# Side-chain changes in a minibinder against a phage ABA sandwich domain

The starting design is a 76-residue minibinder that lays its third strand along an exposed target strand, with its first helix against a neighbouring target helix. The target is a bacterial protein annotated as a phage ABA sandwich domain-containing protein. All structures and binding effects here come from computed models of the interface, not from measurement.

Target: MQEKIKVLYDEWQRGGGLRTRDRLVATALGGEVVEAGGAPRVRWHHEGLVPEEELPTYTTNLNDAARAMDQAWEGVEEAAPVRILCQRDPNHPRQRGDCLVEWWPDEENHVATPRFASEAEGRAFAAFAFARLKRQA

Starting design: SLREAFRRLRERAAKVIREFEDDPDRLEYFTWFSARYRAPDGRWYRLSVTVEAWRDERGYTYTLEEYRVRRIGASE

Backbone model:
Amino acid sequence: MQEKIKVLYDEWQRGGGLRTRDRLVATALGGEVVEAGGAPRVRWHHEGLVPEEELPTYTTNLNDAARAMDQAWEGVEEAAPVRILCQRDPNHPRQRGDCLVEWWPDEENHVATPRFASEAEGRAFAAFAFARLKRQA
Amino acid sequence: SLREAFRRLRERAAKVIREFEDDPDRLEYFTWFSARYRAPDGRWYRLSVTVEAWRDERGYTYTLEEYRVRRIGASE
Repeated sequence: MQEKIKVLYDEWQRGGGLRTRDRLVATALGGEVVEAGGAPRVRWHHEGLVPEEELPTYTTNLNDAARAMDQAWEGVEEAAPVRILCQRDPNHPRQRGDCLVEWWPDEENHVATPRFASEAEGRAFAAFAFARLKRQA
Repeated sequence: SLREAFRRLRERAAKVIREFEDDPDRLEYFTWFSARYRAPDGRWYRLSVTVEAWRDERGYTYTLEEYRVRRIGASE
């Protein structure tokens, strides 16, 4: 695993809860998370408009996670593949879902996430990590 | 929209993965879904999702390979 991915994974693991990780995703994507006494919400600042929604459940909802990935990869014109690999045994109690996400920044580099319990969390982490790495460039 | 086109490909992929999961006698599966669309600005985009699934001694595994946005014709 790349050193930068390990650092981001350590950040992802701090704080412990899936909703904290949902906040990390929203923030990495450019959202402003607000805690107005109730359920957390996200404001998206776009050219004088500030649409607001309830903080998506990126880590547990597959549609939200896939949308986060699309958002993180927005503006990437090169057709480098993104690969999601999951090992699942829903009828076998000794196996857990082991899901990871991979991508290739260029021919010389391969990035793989750690394994997560679900495809949604794997996608959510990938969106978080890609968005953060894109800003560092 | 580009996101909706890709969402539709993912829905087709999810369906075939579920069908594979529900058929324990099937040991492997491979398929590919693709779509092309022209954005309002005239740019062409190609999206694809490749699905592979298999069973072995550990259970079953699936992979999705997603090819995101490509500007067809921009380099021609």

Binder Tyr60, Tyr62, Leu64 and Glu66 form main-chain hydrogen bonds with target Arg88, Cys86, Ile84 and Val82, respectively. Salt bridges join binder Arg10 and Arg68 to target Asp70, binder Glu21 to target Arg88, and binder Glu66 to target Arg123. Each trial changes the binder and is compared with the parent, the best design up to that point.

## Trial 1: p.Arg10His

With p.Arg10His, predicted affinity decreases sharply. Histidine still touches target Ala66 but loses the salt bridge to target Asp70. Shorter and mostly uncharged, it probably cannot replace arginine beside this carboxylate.

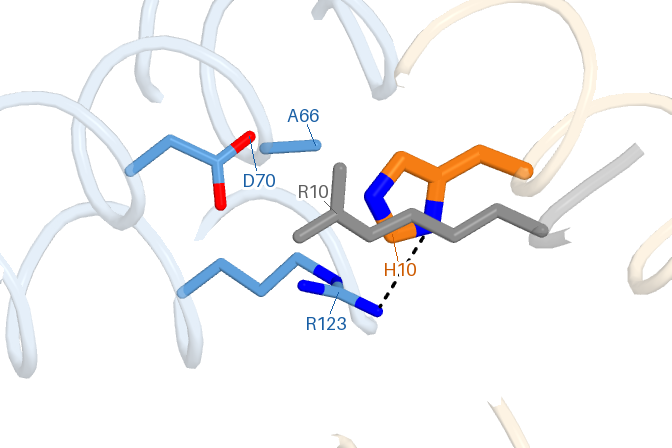
The p.Arg10His change with target Ala66, Asp70 and Arg123 (old side chain gray, new orange, target residues blue). These views use one predicted model apiece and draw its polar contacts as dashes; the discussion ignores those that don't recur across predictions.

## Trial 2: p.Glu21Asp, p.Arg58Asp and p.Glu66Arg

These changes are expected to hurt greatly, and the variant cannot be placed reliably on the target. Binder Arg66 would bring a positive charge to target Arg123, and the shorter Asp21 might not reach target Arg88. Binder Arg58 only grazes target Gln87 in the parent. No single cause can be isolated.

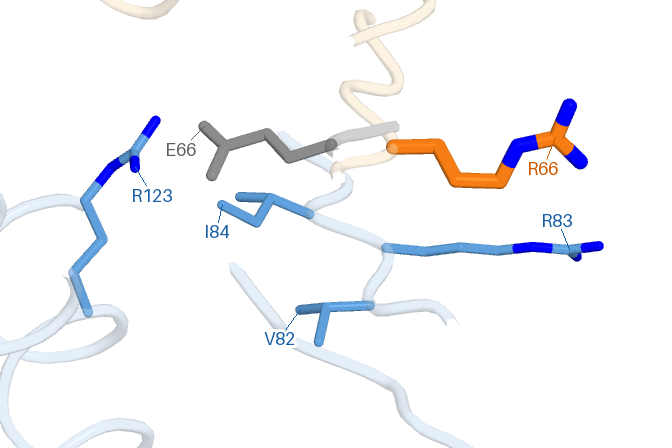
The p.Glu66Arg change with target Val82, Arg83, Ile84 and Arg123.

## Trial 3: p.Glu21Leu, p.Glu65Arg and p.Glu66Tyr

This combination is predicted to diminish binding severely, leaving the binder's position uncertain. It removes the acidic partners of target Arg88 and Arg123 and puts an arginine near target Arg83. A poorer charge match is a plausible explanation.

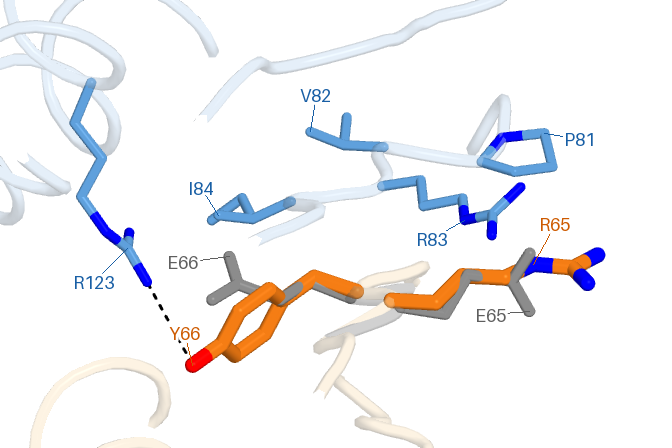
The p.Glu66Tyr and p.Glu65Arg changes with target Val82, Arg83, Ile84 and Arg123.

## Trial 4: p.Arg10Gly, p.Tyr62Ser and p.Glu66Leu

Predicted affinity decreases steeply with these changes, and no dependable arrangement emerges. The new side chains cannot form the salt bridges to target Asp70 and Arg123. Serine also lacks the ring that lies against target Cys86 and Arg88 and carries a hydroxyl to target Glu119. Any of these losses could contribute.

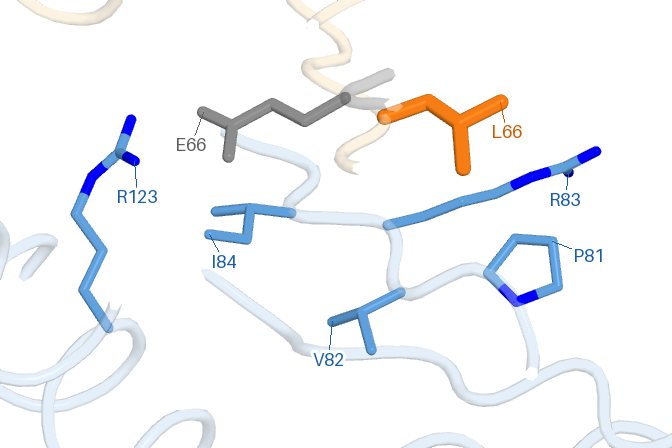
The p.Glu66Leu change with target Val82, Ile84 and Arg123.

## Trial 5: p.Arg3Met and p.Glu21Phe

The pair is expected to hurt badly, and its modelled placement is unreliable. In the parent, binder Arg3 only brushes target Asp70, Gln71 and Glu74, while binder Glu21 pairs with target Arg88. Both charges give way to bulky nonpolar groups, whose effects cannot be separated.

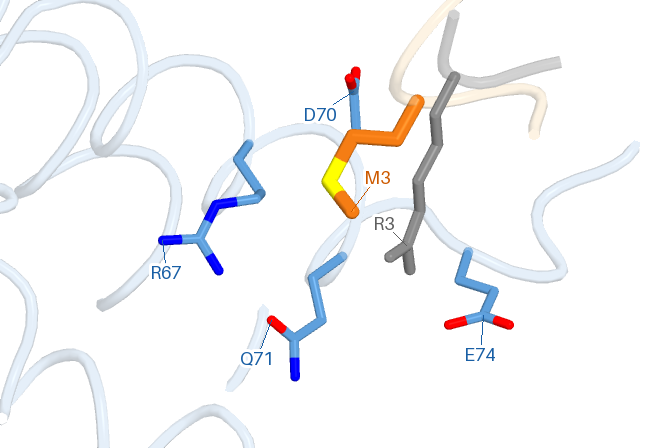
The p.Arg3Met change, overlaid on the parent's pose, with target Asp70, Gln71 and Glu74.

## Trial 6: p.Arg10Tyr, p.Glu65Arg and p.Tyr67Asn

A large decrease in predicted affinity follows these changes, with no trustworthy model of the complex. Losing binder Arg10's salt bridge may suffice, as trial 1 suggests. However, binder Arg65 could also repel target Arg83, and Asn67 has no ring to rest on target Pro81.

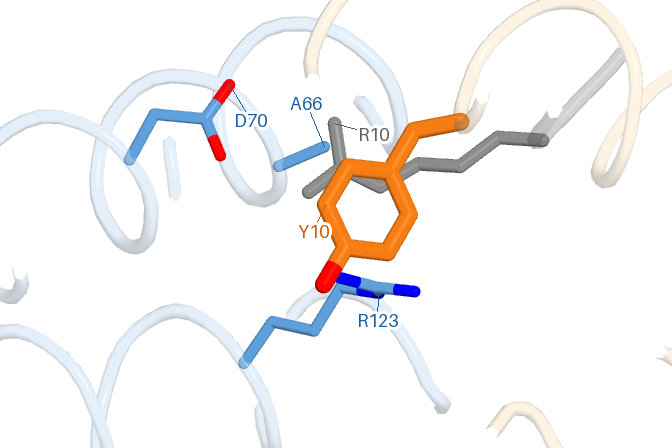
The p.Arg10Tyr change with target Ala66, Asp70 and Arg123.

## Trial 7: p.Arg3Ser

On its own, p.Arg3Ser is predicted to boost binding greatly. Where arginine makes only glancing contacts, serine sits against target Asp70 and hydrogen-bonds to it. A small polar side chain probably lets the helices meet more closely. This variant becomes the parent.

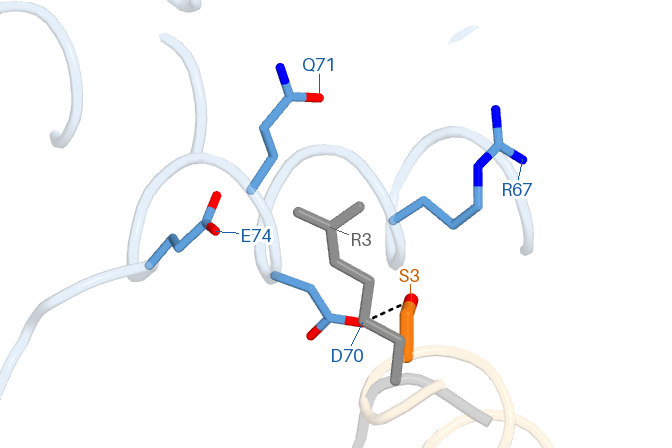
The p.Arg3Ser change with target Asp70, Gln71 and Glu74.

## Trial 8: p.Tyr67Phe

Predicted affinity is essentially unchanged by p.Tyr67Phe. The ring stays against target Pro81 and also meets target Ala80, so the hydroxyl appears dispensable. The parent keeps tyrosine.

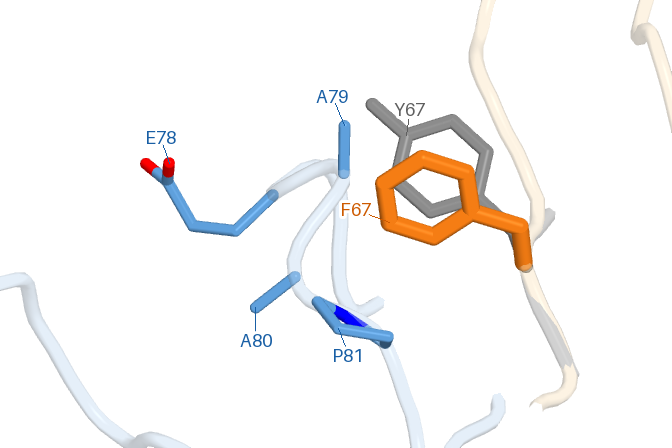
The p.Tyr67Phe change with target Ala80 and Pro81.

## Trial 9: p.Arg10Tyr

Made alone, p.Arg10Tyr is expected to hurt substantially. Tyrosine gives up target Ala66 and the salt bridge to target Asp70, merely skimming target Leu62. Binder Ser3 also loses its bond to that aspartate. As with histidine, a ring seems a poor substitute for a long, positive side chain.

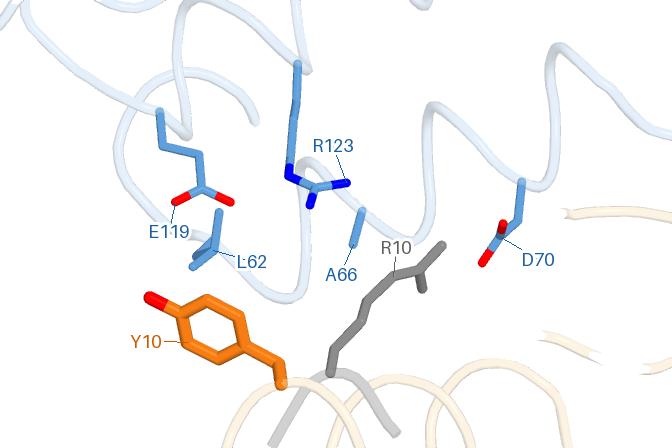
The p.Arg10Tyr change with target Leu62, Ala66 and Asp70.

## Trial 10: p.Arg58Gln and p.Thr61Met

Together these are predicted to diminish binding. Binder residue 58 remains peripheral, while residue 61 trades target Leu85 for Gln87. Losing that contact, or threonine's strand-favouring branched shape, may matter, but neither change is tested alone.

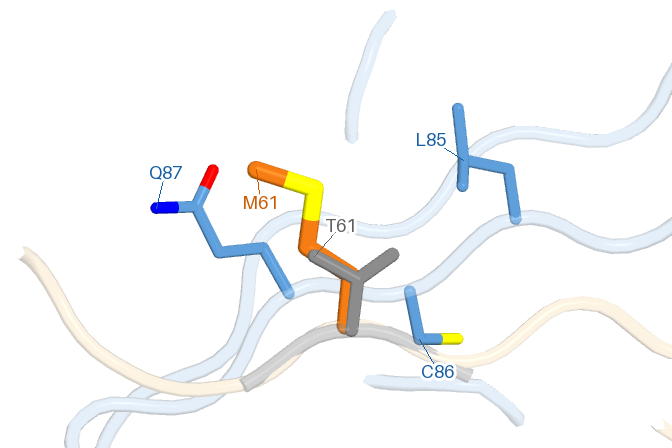
The p.Thr61Met change with target Leu85, Cys86 and Gln87.

## Trial 11: p.Thr61Val and p.Val69Thr

Predicted affinity decreases markedly for this pair. Binder Val61 keeps target Leu85 and adds Gln87, while binder Thr69 gains a faint contact with target Ala79. These contacts do not explain the result.

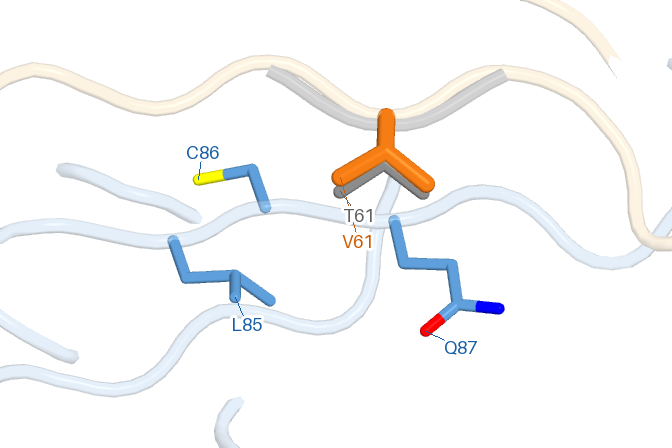
The p.Thr61Val change with target Leu85, Cys86 and Gln87.

## Trial 12: p.Tyr45Phe and p.Leu64Ser

The two changes are expected to help. Binder Phe45 rests against target Glu77, whereas tyrosine has no consistent partner. Binder Ser64 hydrogen-bonds to target Arg83, giving up leucine's side-chain and main-chain contacts with target Ile84.

The binder also moves, and the strand pairing slips by one residue: binder Thr61 replaces Tyr60 opposite target Arg88. Binder Leu2 reaches target Val76, and binder Ser3 now bonds to target Glu74 and the main chain of Asp70. The gain may reflect this whole rearrangement. Both changes carry forward.

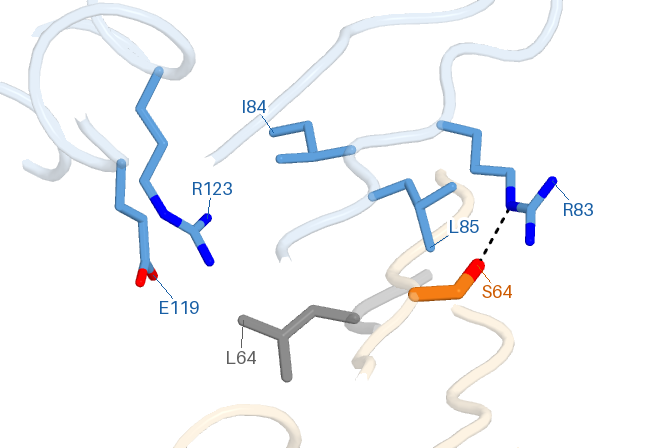
The p.Leu64Ser change with target Arg83, Ile84 and Leu85.

## Trial 13: p.Arg26Leu and p.Tyr60Leu

These changes leave predicted affinity about level. Binder residue 26 stays off the interface. Binder Leu60 retains target Gln87 but loses tyrosine's hydrogen bond to target Asp89. Bonds from binder Ser3 to target Glu74 and binder Tyr62 to target Gln87 also disappear, apparently at little net cost. The parent stands.

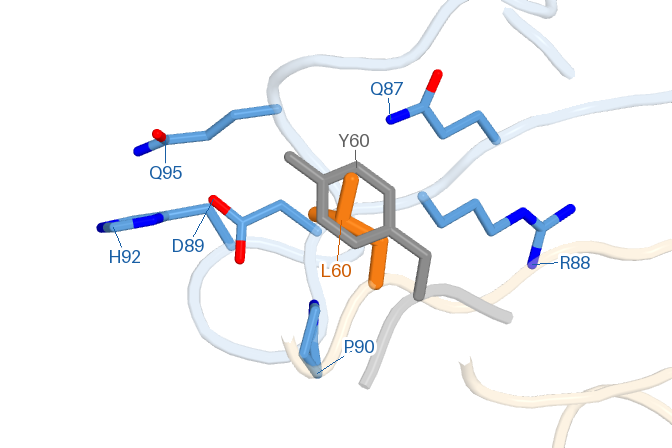
The p.Tyr60Leu change with target Gln87 and Asp89.

## Trial 14: p.Glu21Met, p.Thr61Val and p.Val69Leu

Predicted affinity increases with this set. Binder Met21 lies against target Arg88 without glutamate's salt bridge, so that charge pair is not essential here. Binder Val61 preserves the main-chain bond to the same arginine. Binder Leu69 extends valine's contact with target Trp73 to Val76 and Glu77, although binder Tyr67 loses touch with the tryptophan. Broader nonpolar contact may explain the gain, but credit cannot be divided. All three enter the parent.

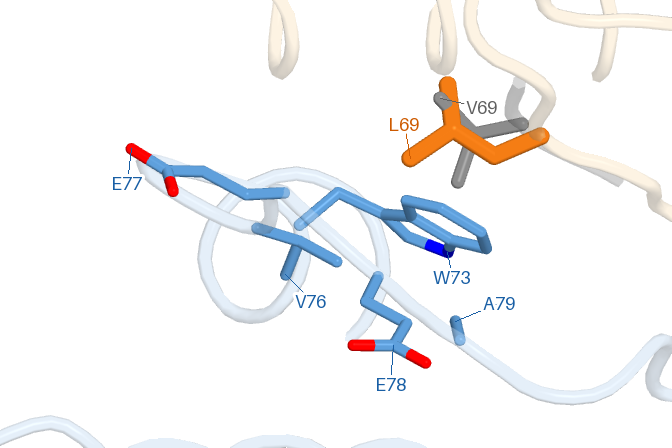
The p.Val69Leu change with target Trp73, Val76 and Glu77.

## Trial 15: p.Ser1Asn, p.Ser64Gln and p.Tyr67Gln

This set is predicted to diminish binding strongly. Binder Asn1 loses a marginal contact with target Glu74, and binder Gln64 touches target Arg83 without serine's hydrogen bond. Binder Gln67 keeps its strand pairing and reaches target Asp70 and Trp73. Meanwhile, binder Leu2 leaves target Val76, and binder Ser3 trades its bonds to the main chain of target Asp70 and Glu74 for one to the aspartate's side chain. Disturbance of the helix may outweigh the new contacts.

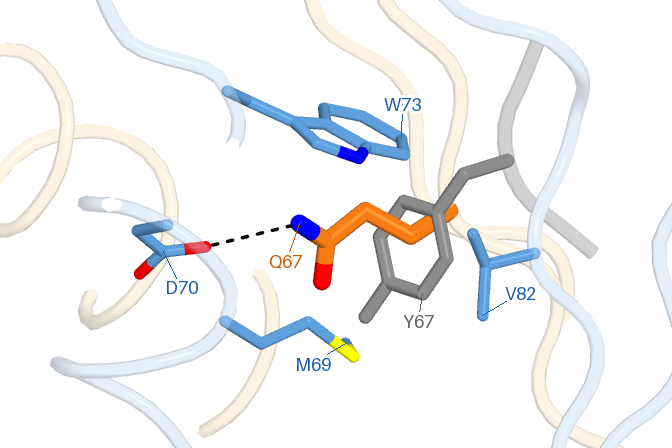
The p.Tyr67Gln change with target Asp70, Trp73 and Val82.

## Trial 16: p.Arg18His, p.Glu65Ala and p.Tyr67Ile

These changes are expected to hurt considerably. Binder residue 18 stays clear of the target, and binder Ile67 gains contact with target Trp73. Binder Ala65 keeps its main-chain bond to target Ile84 but loses the salt bridge to target Arg123. Although the strand pairing lengthens, binder Leu2 and Ser3 again lose their hold. The missing charge and loosened helix are both plausible causes.

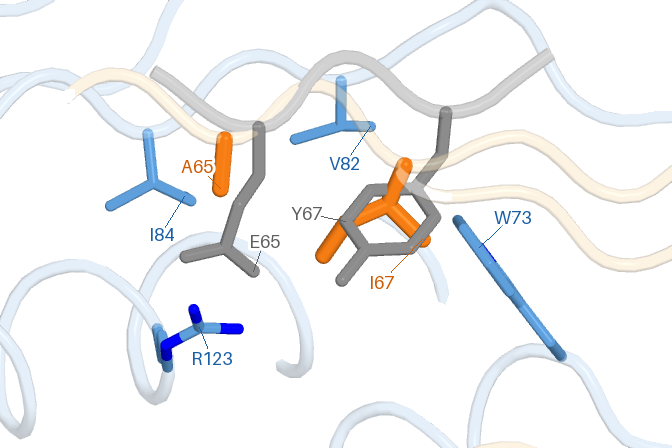
The p.Glu65Ala and p.Tyr67Ile changes with target Trp73, Val82, Ile84 and Arg123.

## The resulting design

The best design is that of trial 14, carrying p.Arg3Ser, p.Glu21Met, p.Tyr45Phe, p.Thr61Val, p.Leu64Ser and p.Val69Leu. Its interface is modelled with confidence, and its predicted affinity is far above that of the starting design.

Final design: SLSEAFRRLRERAAKVIREFMDDPDRLEYFTWFSARYRAPDGRWFRLSVTVEAWRDERGYVYTSEEYRLRRIGASE

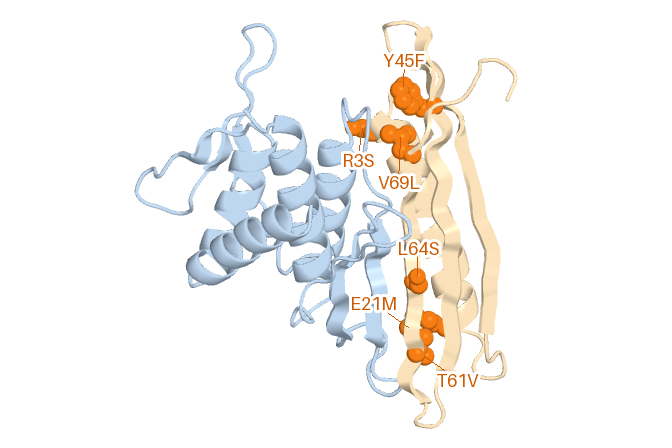
The whole final complex, with the target pale blue, the binder pale orange and side chains that differ from the start as orange spheres.

## What the predictions favour

The predictions favour a binder strand that pairs with target Val82, Ile84, Cys86 and Arg88, here through residues 67, 65, 63 and 61. Beside it, the best-supported side chains are a small polar serine at binder position 3 and arginine at position 10, both facing target Asp70.

Evidence from combined changes and the final model also favours an acid facing target Arg123 (binder Glu65) and a small hydrogen-bonding partner for target Arg83 (binder Ser64). Nonpolar binder Leu2, Phe6, Leu47 and Leu69 surround target Trp73, while binder Arg43 and Phe45 meet target Glu77.

The predictions argue against replacing binder Arg10, removing the acid near target Arg123 or adding positive charge opposite the target's arginine-rich strand. Extra strand contacts appear to be a poor trade if binder Leu2 and Ser3 are dislodged.